Designing a nanobody against ribosome-recycling factor

How does a binder hold a surface where charged side chains, leucines and exposed loop backbone lie side by side? Covering nonpolar groups is usually rewarded, but every polar group that loses its water needs a new partner. That is the problem at this site on ribosome-recycling factor from the PVC group of bacteria.

The target sequence, possibly a single domain, is: MPYRIIISKAKDKMNHSIEHLHHEFNGIRTGKASPTLVEDIRVEAYGSNMPLKEMAGISTPESRLILIQPWDQNTVPAIVKAIQSSSLGITPVDDGRVVRVPIPELDEERRKELDKHVKHMAEEARVVIRNIRREKNEKLKNMKKNGELTEDDLRDSEKQMQKLTDDFINKIGEALKHKEEEIFTI

The starting nanobody is: EVQLVESGGGVVQPGGSLRLSCAASGFTFRFYVMYWYRQAAGIERELIASINAYGGTYYVKSVKGRFTISRDNSENTMYLQMNSLRAEDTGLYYCATANPYIASPGGKKHWGQGTLVTVSS

Here is the predicted structure of the unmutated complex.
């Protein structure tokens, strides 16, 4: 099959698009407490810059609460400053010993705004998929023009390219639906 | 595209007051964390105040009680009211922002160009 490499390259590029979409979706926080929200925040203490997880115990005693227990209580002000300078957007509460990060529930308005963002991200991924199809179909047409493909080969390869495109459009739709369910679930 | 434009800087005597503004565009302002940073000559930018999407505020110790951060979501504008200014408050003041729901903690902030505050007699 003289066009097999072109279909394989299209599939690889389309896989990169869906992998990118999953990465973007994983960067969206939906309001549940997890140590991963804070553990890599960089804290200036002892004349150095270190991740929070290296200087504190981090736990989630409740679904909307992160508890930070520093090994050294003198670092509490630095930890509070680091959280406030991060993009987390949550005001921590401290008692001089531990730092509590209350995770607010997303209200309906914020959930709708996040949904608009994820829908936009999915549509951008679909555009990339369709651009890959267009680019590779142009290569296939040039191969037929150069005598490298028969008319039947061109027809068969364009059908395979369209099926591949449809399969990835469906994968994007499934990823979007799953993320929307997560956004609207408490 | 995120755009932040600071204004209101100037020259003021010690003990005086200034109000800085940060006009924002290109994003849904009410969902973003807003920050004021300060840079003195030869020093890295330092956070001085922040205000989250829920109205929660934070101030570093050196400005707490003297500076007030606020936001007007209907005007897409953040403010810093600076009272009881001291010579050590001299520096370039930057507005910054981040979306807490789309960017990872410690993720990239968007920055304005800064407005200069000079406190001198």
């Amino acid at each position: 099959m003289p066009y097999r490499i072109i279909i394989s390259k299209a599939k690889d590029k389309m896989n990169h698009s869906i992998e990118h979409l999953h990465h973007e979706f994983n960067g969206i926080r939906t309001g549940k407490a997890s140590p991963t929200l804070v553990e890599d925040i960089r804290v200036e203490a002892y004349g150095s810059n270190m991740p929070l997880k290296e200087m504190a115990g981090i736990s989630t005693p409740e679904s909307r609460l992160i508890l930070i227990q520093p090994w050294d209580q003198n670092t509490v002000p630095a930890i509070v400053k680091a959280i406030q300078s991060s993009s987390l957007g949550i005001t921590p509460v401290d008692d001089g010993r531990v730092v509590r990060v209350p995770i607010p529930e997303l209200d309906e308005e914020r959930r709708k705004e996040l949904d608009k963002h994820v829908k936009h991200m999915a549509e951008e991924a679909r555009v990339v998929i369709r651009n890959i199809r267009r680019e590779k179909n142009e290569k296939l047409k040039n191969m037929k023009k150069n005598g490298e493909l028969t008319e039947d080969d061109l027809r068969d390869s364009e059908k395979q390219m369209q099926k591949l495109t449809d399969d990835f459009i469906n994968k994007i739709g499934e990823a979007l639906k799953h993320k929307e369910e997560e956004i609207f679930t408490i | 595209e995120v755009q932040l434009v600071e204004s209101g800087g100037g020259v003021v005597q010690p003990g005086g007051s200034l109000r800085l503004s940060c006009a924002a565009s290109g994003f849904t302002f009410r969902f973003y964390v807003m920050y004021w940073y300060r840079q003195a000559a030869g020093i890295e930018r330092e956070l001085i105040a922040s205000i989250n999407a829920y109205g929660g505020t934070y101030y570093v110790k050196s400005v707490k009680g003297r500076f007030t951060i606020s936001r007007d979501n209907s005007e897409n504008t953040m403010y810093l009211q600076m009272n009881s200014l001291r010579a050590e408050d001299t520096g370039l003041y930057y507005c910054a922002t981040a979306n807490p729901y789309i960017a990872s903690p410690g993720g990239k902030k968007h920055w304005g160009q800064g407005t200069l505050v000079t406190v001198s007699s």

All structures and binding outcomes here come from computation, not measurement. Residues are numbered sequentially along each chain, not by an antibody scheme. Each trial modifies the best design so far, called the reference.

Binder Y58, in CDR2, rests against target V80, K81 and Q84. With that lysine nearby, what does Y58E do? It scores below the reference. The variant has no reliable modelled pose, but a possible charge pair seems a poor exchange for the ring.

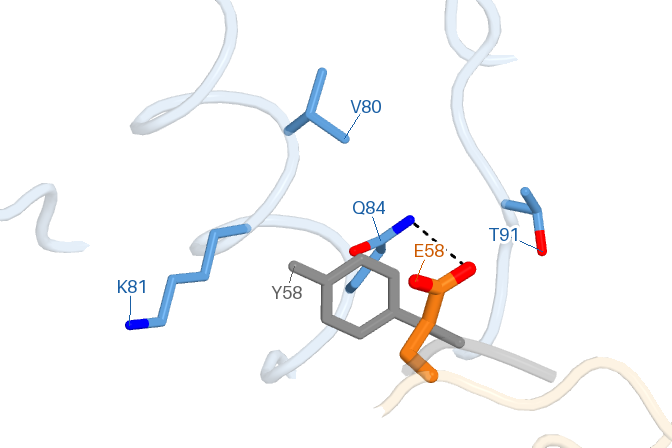
Y58E is shown with the old side chain gray, the new one orange, and target V80, K81, Q84 and T91 blue. Throughout, dashed lines are the polar contacts of just the one model drawn; the text counts only contacts that most of the models share.

What if Y58I offers the same three target residues a branched hydrocarbon? Predicted binding is reduced, and the binder's placement is uncertain. Hydrophobicity alone apparently cannot replace tyrosine along this helix.

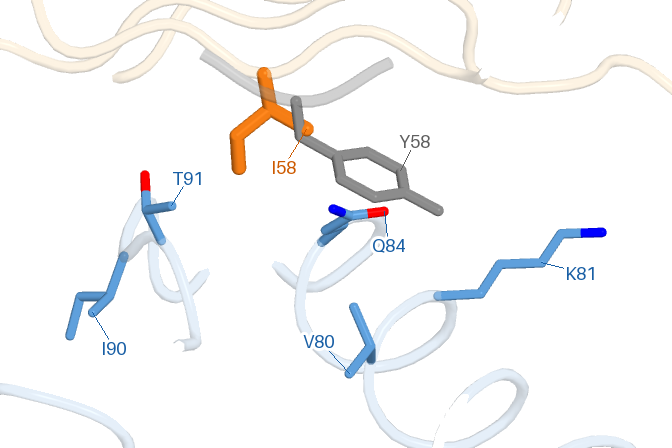
Y58I appears beside target V80, K81, Q84, I90 and T91.

Binder V33, in CDR1, lies against target G89. Does the smaller, polar side chain of V33S suit that loop? The calculation disfavors it and settles on no clear pose. Glycine leaves the target backbone accessible, and valine may cover it more snugly than serine.

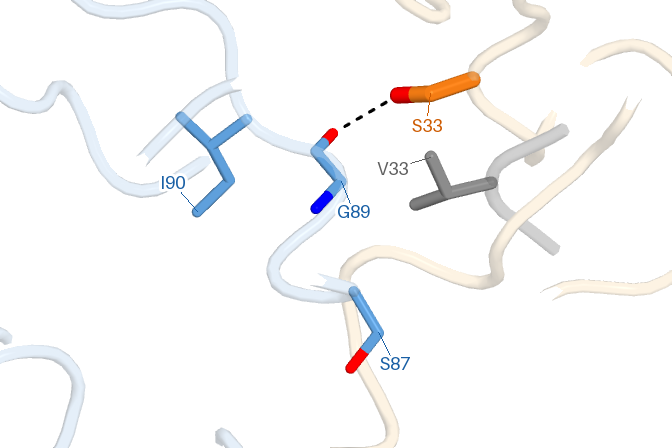
V33S is drawn with target S87, G89 and I90.

In CDR3, binder Y101 makes a backbone-to-backbone hydrogen bond with target R29 and leans on L106, R110 and L114. How does Y101Q fare? Predicted binding is greatly improved, and this becomes the reference. Glutamine keeps the backbone bond and both leucine contacts, presses against R29 and hydrogen-bonds to R110. A slim, flexible chain with a polar tip may fit among leucines and arginines more easily than a ring.

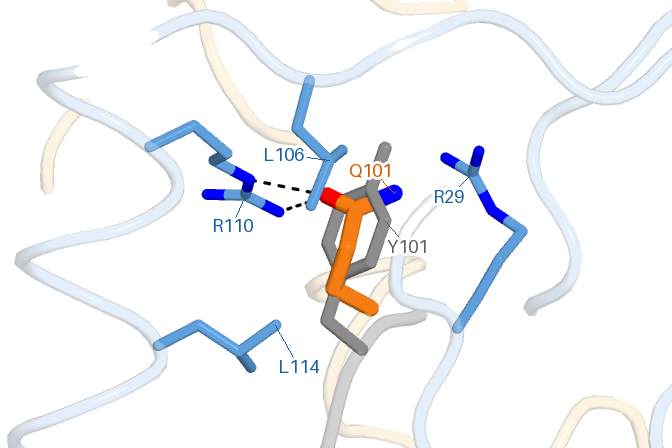
Y101Q sits among target R29, L106, R110 and L114.

Binder Y58 now touches target K81 and Q84. What happens when Y58F removes only its hydroxyl? The variant scores below the reference. Phenylalanine keeps Q84 but loses K81, suggesting that ring and hydroxyl together make the fit.

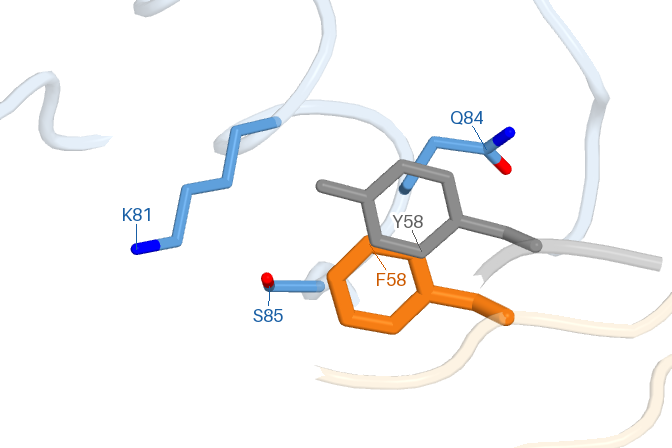
Y58F is shown near target K81, Q84 and S85.

What does V33M do by lengthening the binder side chain over target G89? It is strongly disfavored, and no dependable pose emerges. Since serine also scores lower, the position probably calls for something both compact and nonpolar.

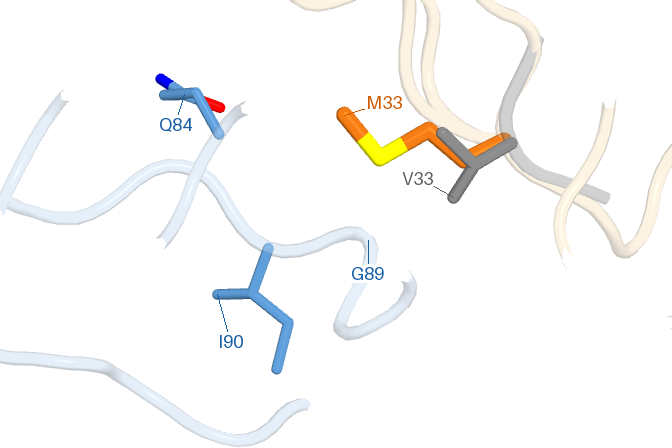
V33M is overlaid on the earlier design's pose, with target Q84, G89 and I90.

Binder R30 forms salt bridges with target D107 and E109, binder Y32 grazes target R110, and binder Y54 rests on target P104. What follows from R30Q, Y32F and Y54R together? Predicted binding is sharply reduced, leaving the arrangement unresolved. Removing the charge that pairs with two acids is a plausible cause, but the substitutions cannot be judged separately.

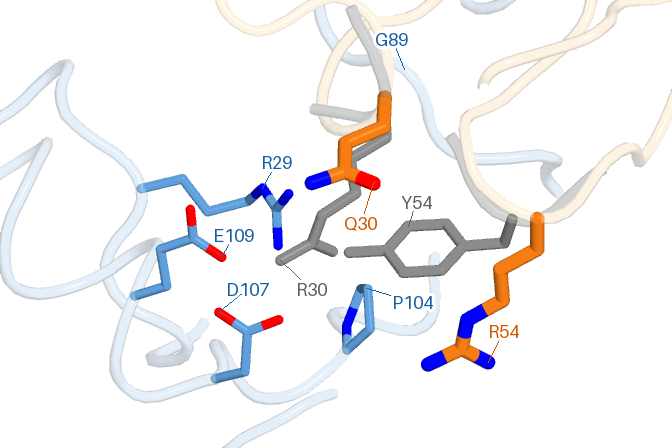
Y54R and R30Q are overlaid on the earlier design's pose, with target R29, G89, P104, D107 and E109.

Binder V33 covers target G89, binder Q101 engages target R29, L106, R110 and L114, and binder P105 brushes target L37, I41 and S87. How do V33N, Q101F and P105D compare? The set scores below the reference. N33 hydrogen-bonds to the target S87 backbone, and D105 finds no lasting partner. F101 keeps the R29 backbone bond and touches target E113 and L114, but lacks the bond to R110. Binder Y35 gains contact with target S85, and binder A103 a backbone bond with target G27, apparently too little to offset the losses.

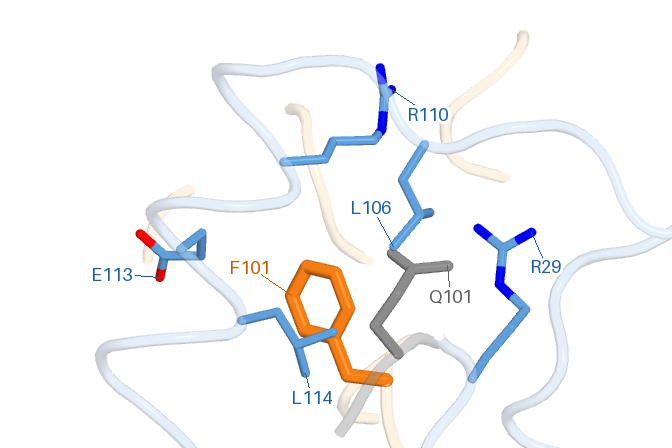
Q101F is drawn with target R29, L106, R110, E113 and L114.

Suppose Q101F comes with Y54D and P105G, altering those same CDR3 contacts and removing the ring on target P104. What then? The calculation strongly disfavors the combination. F101 touches target E113 and L114 without the R29 backbone bond, while D54 and G105 only skim the target. Binder A103 again bonds to target G27, but binder V33 leaves target G89. The cost may be spread over several positions.

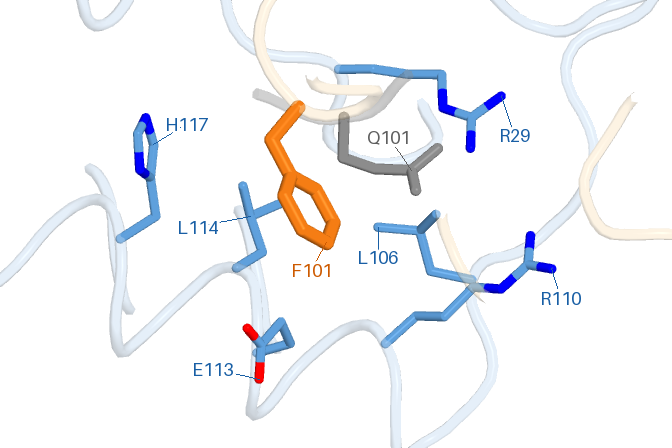
Q101F appears with target R29, L106, R110, E113, L114 and H117.

Binder Y35, in CDR1, hydrogen-bonds to the backbone of target S86. What does dropping the hydroxyl with Y35F do? It scores above the reference and is carried forward. F35 settles against target S85, and binder P100 gains contact with target G89. Perhaps the hydroxyl's bond does not repay the cost of shedding water.

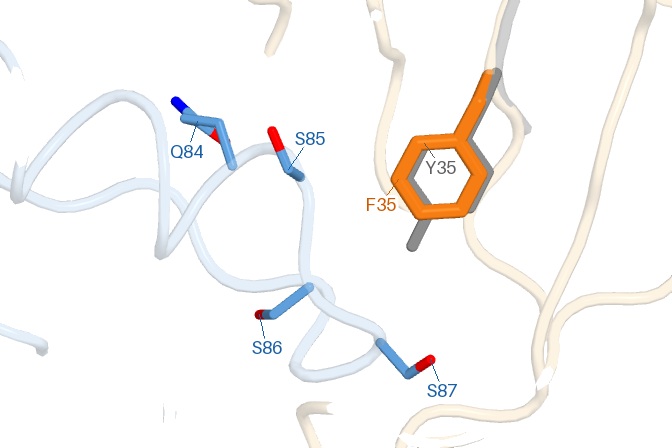
Y35F lies beside target Q84, S85, S86 and S87.

Besides touching target G89, binder P100 in CDR3 hydrogen-bonds through its backbone to target R29. How is P100T received? Predicted binding is greatly reduced, with no trustworthy pose to inspect. Threonine may give up proline's rigidity without supplying a compensating interaction.

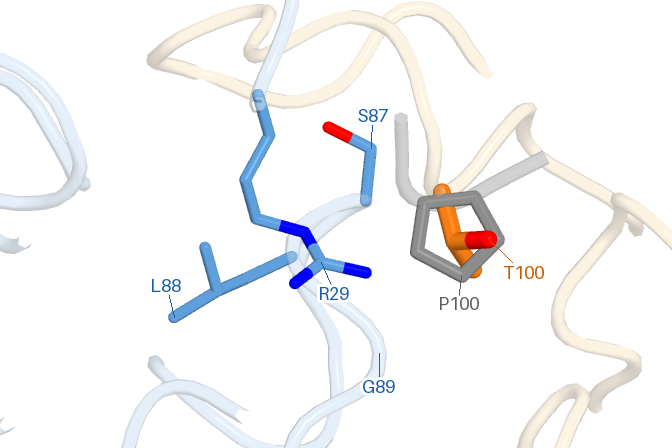
P100T is shown with target R29, S87, L88 and G89.

Binder I102, also in CDR3, nestles against target L114 and H117. What does the amide of I102Q bring? The calculation disfavors it. Q102 hydrogen-bonds to H117, and binder N99 to target R110, but binder P100 loses target G89 and binder P105 loses a backbone bond with target S87. Nonpolar packing here probably helps seat the loop.

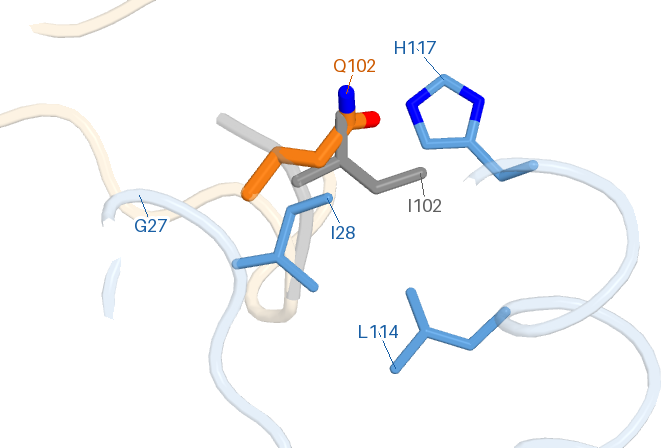
I102Q is drawn near target G27, I28, L114 and H117.

Binder Q101 still bonds to target R29 and R110 and touches L106 and L114. With F35 present, how does the reversal Q101Y fare? It scores below the reference. Tyrosine makes both hydrogen bonds too, so those alone cannot explain glutamine's advantage. Some contacts appear elsewhere, but binder R30, P100 and I102 lose target D107, G89 and L114 respectively, suggesting that the ring shifts the wider interface.

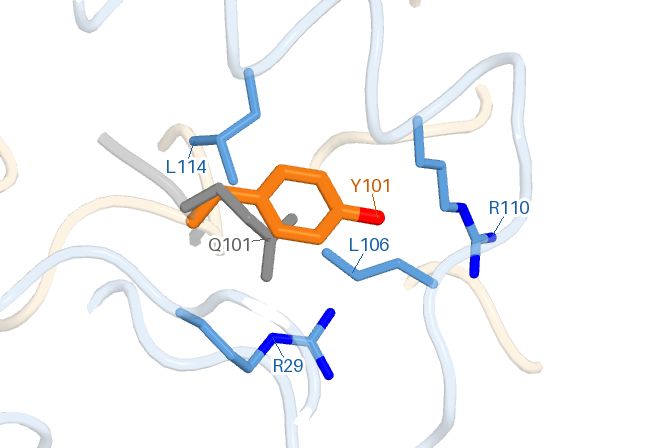
Q101Y sits among target R29, L106, R110 and L114.

Binder S50, in CDR2, scarcely reaches target Q84. What does the longer side chain of S50K do? Predicted binding is reduced. Lysine lies along Q84 and hydrogen-bonds to it and to the target I90 backbone, yet binder Y58 loses target K81 and binder P100 loses target G89. Accommodating it may cost more than its bonds return.

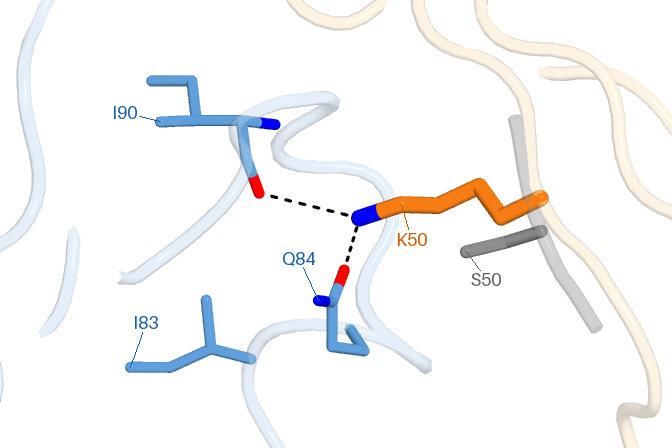
S50K appears with target I83, Q84 and I90.

Binder F31, in CDR1, spreads across target E109, R110 and E113. What comes of F31P? It scores far below the reference, and its placement is uncertain. Proline probably cannot cover the carbon stems of those charged side chains, and may also distort the loop.

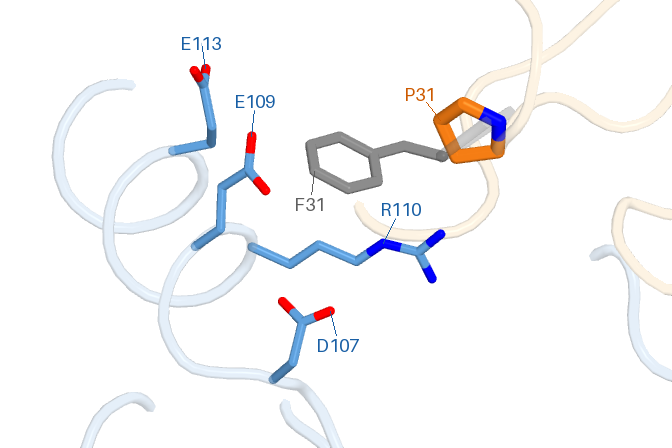
F31P is shown beside target D107, E109, R110 and E113.

Binder T28 hydrogen-bonds to target E113, binder P100 meets target R29 and G89, and binder S104 lightly touches target R29 and S87. What do T28I, P100D and S104G do together? The calculation favors them, and they join the reference. D100 keeps the backbone bond to R29 and forms salt bridges with target R29 and R110. I28 rests on E113, and G104 grazes target G27. Binder Y54 gains a bond to R29, and binder V33 and I102 reach S87, although some other CDR3 contacts lapse. Charge pairing could explain why aspartate is accepted where threonine is not, but no variant isolates it.

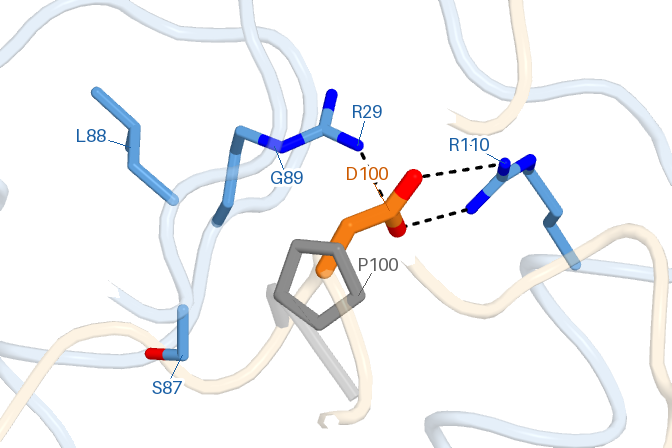
P100D is drawn with target R29, S87, L88, G89 and R110.

The best design overall carries T28I, Y35F, P100D, Y101Q and S104G. It scores far above the start, and its interface is predicted with confidence.

Its sequence is: EVQLVESGGGVVQPGGSLRLSCAASGFIFRFYVMFWYRQAAGIERELIASINAYGGTYYVKSVKGRFTISRDNSENTMYLQMNSLRAEDTGLYYCATANDQIAGPGGKKHWGQGTLVTVSS

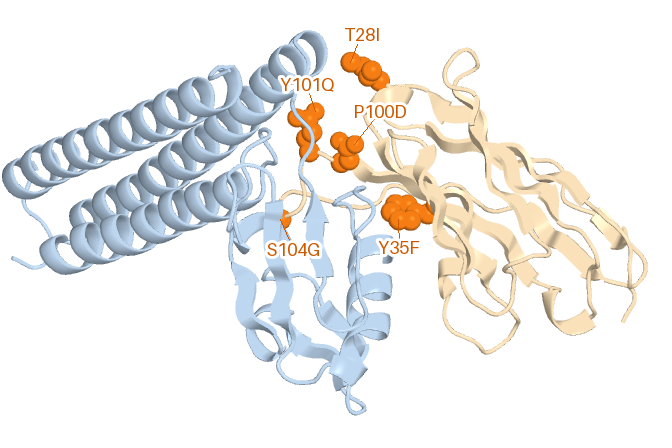
The whole final complex shows the target in pale blue, the binder in pale orange, and side chains changed from the start as orange spheres.

So what does this target want? Around target R29, R110 and L114, the predictions favor a CDR3 that pairs with the target backbone and presents slender, polar Q101 beside nonpolar I102. Acidic D100 complements the two arginines, though it is supported only together with I28 and G104. Near target D107 and E109, the favored binder keeps aromatic F31 and positive R30, with Y54 on target P104, although R30 and Y54 are tested only in combinations. Along target K81 to G89, it offers compact V33, phenylalanine at 35, small S50 and an intact tyrosine at 58.

The predictions disfavor rings at binder position 101, threonine at 100, glutamine at 102, proline at 31, lysine at 50, and longer or polar replacements for V33. They also caution against adding hydrogen bonds at the expense of existing packing.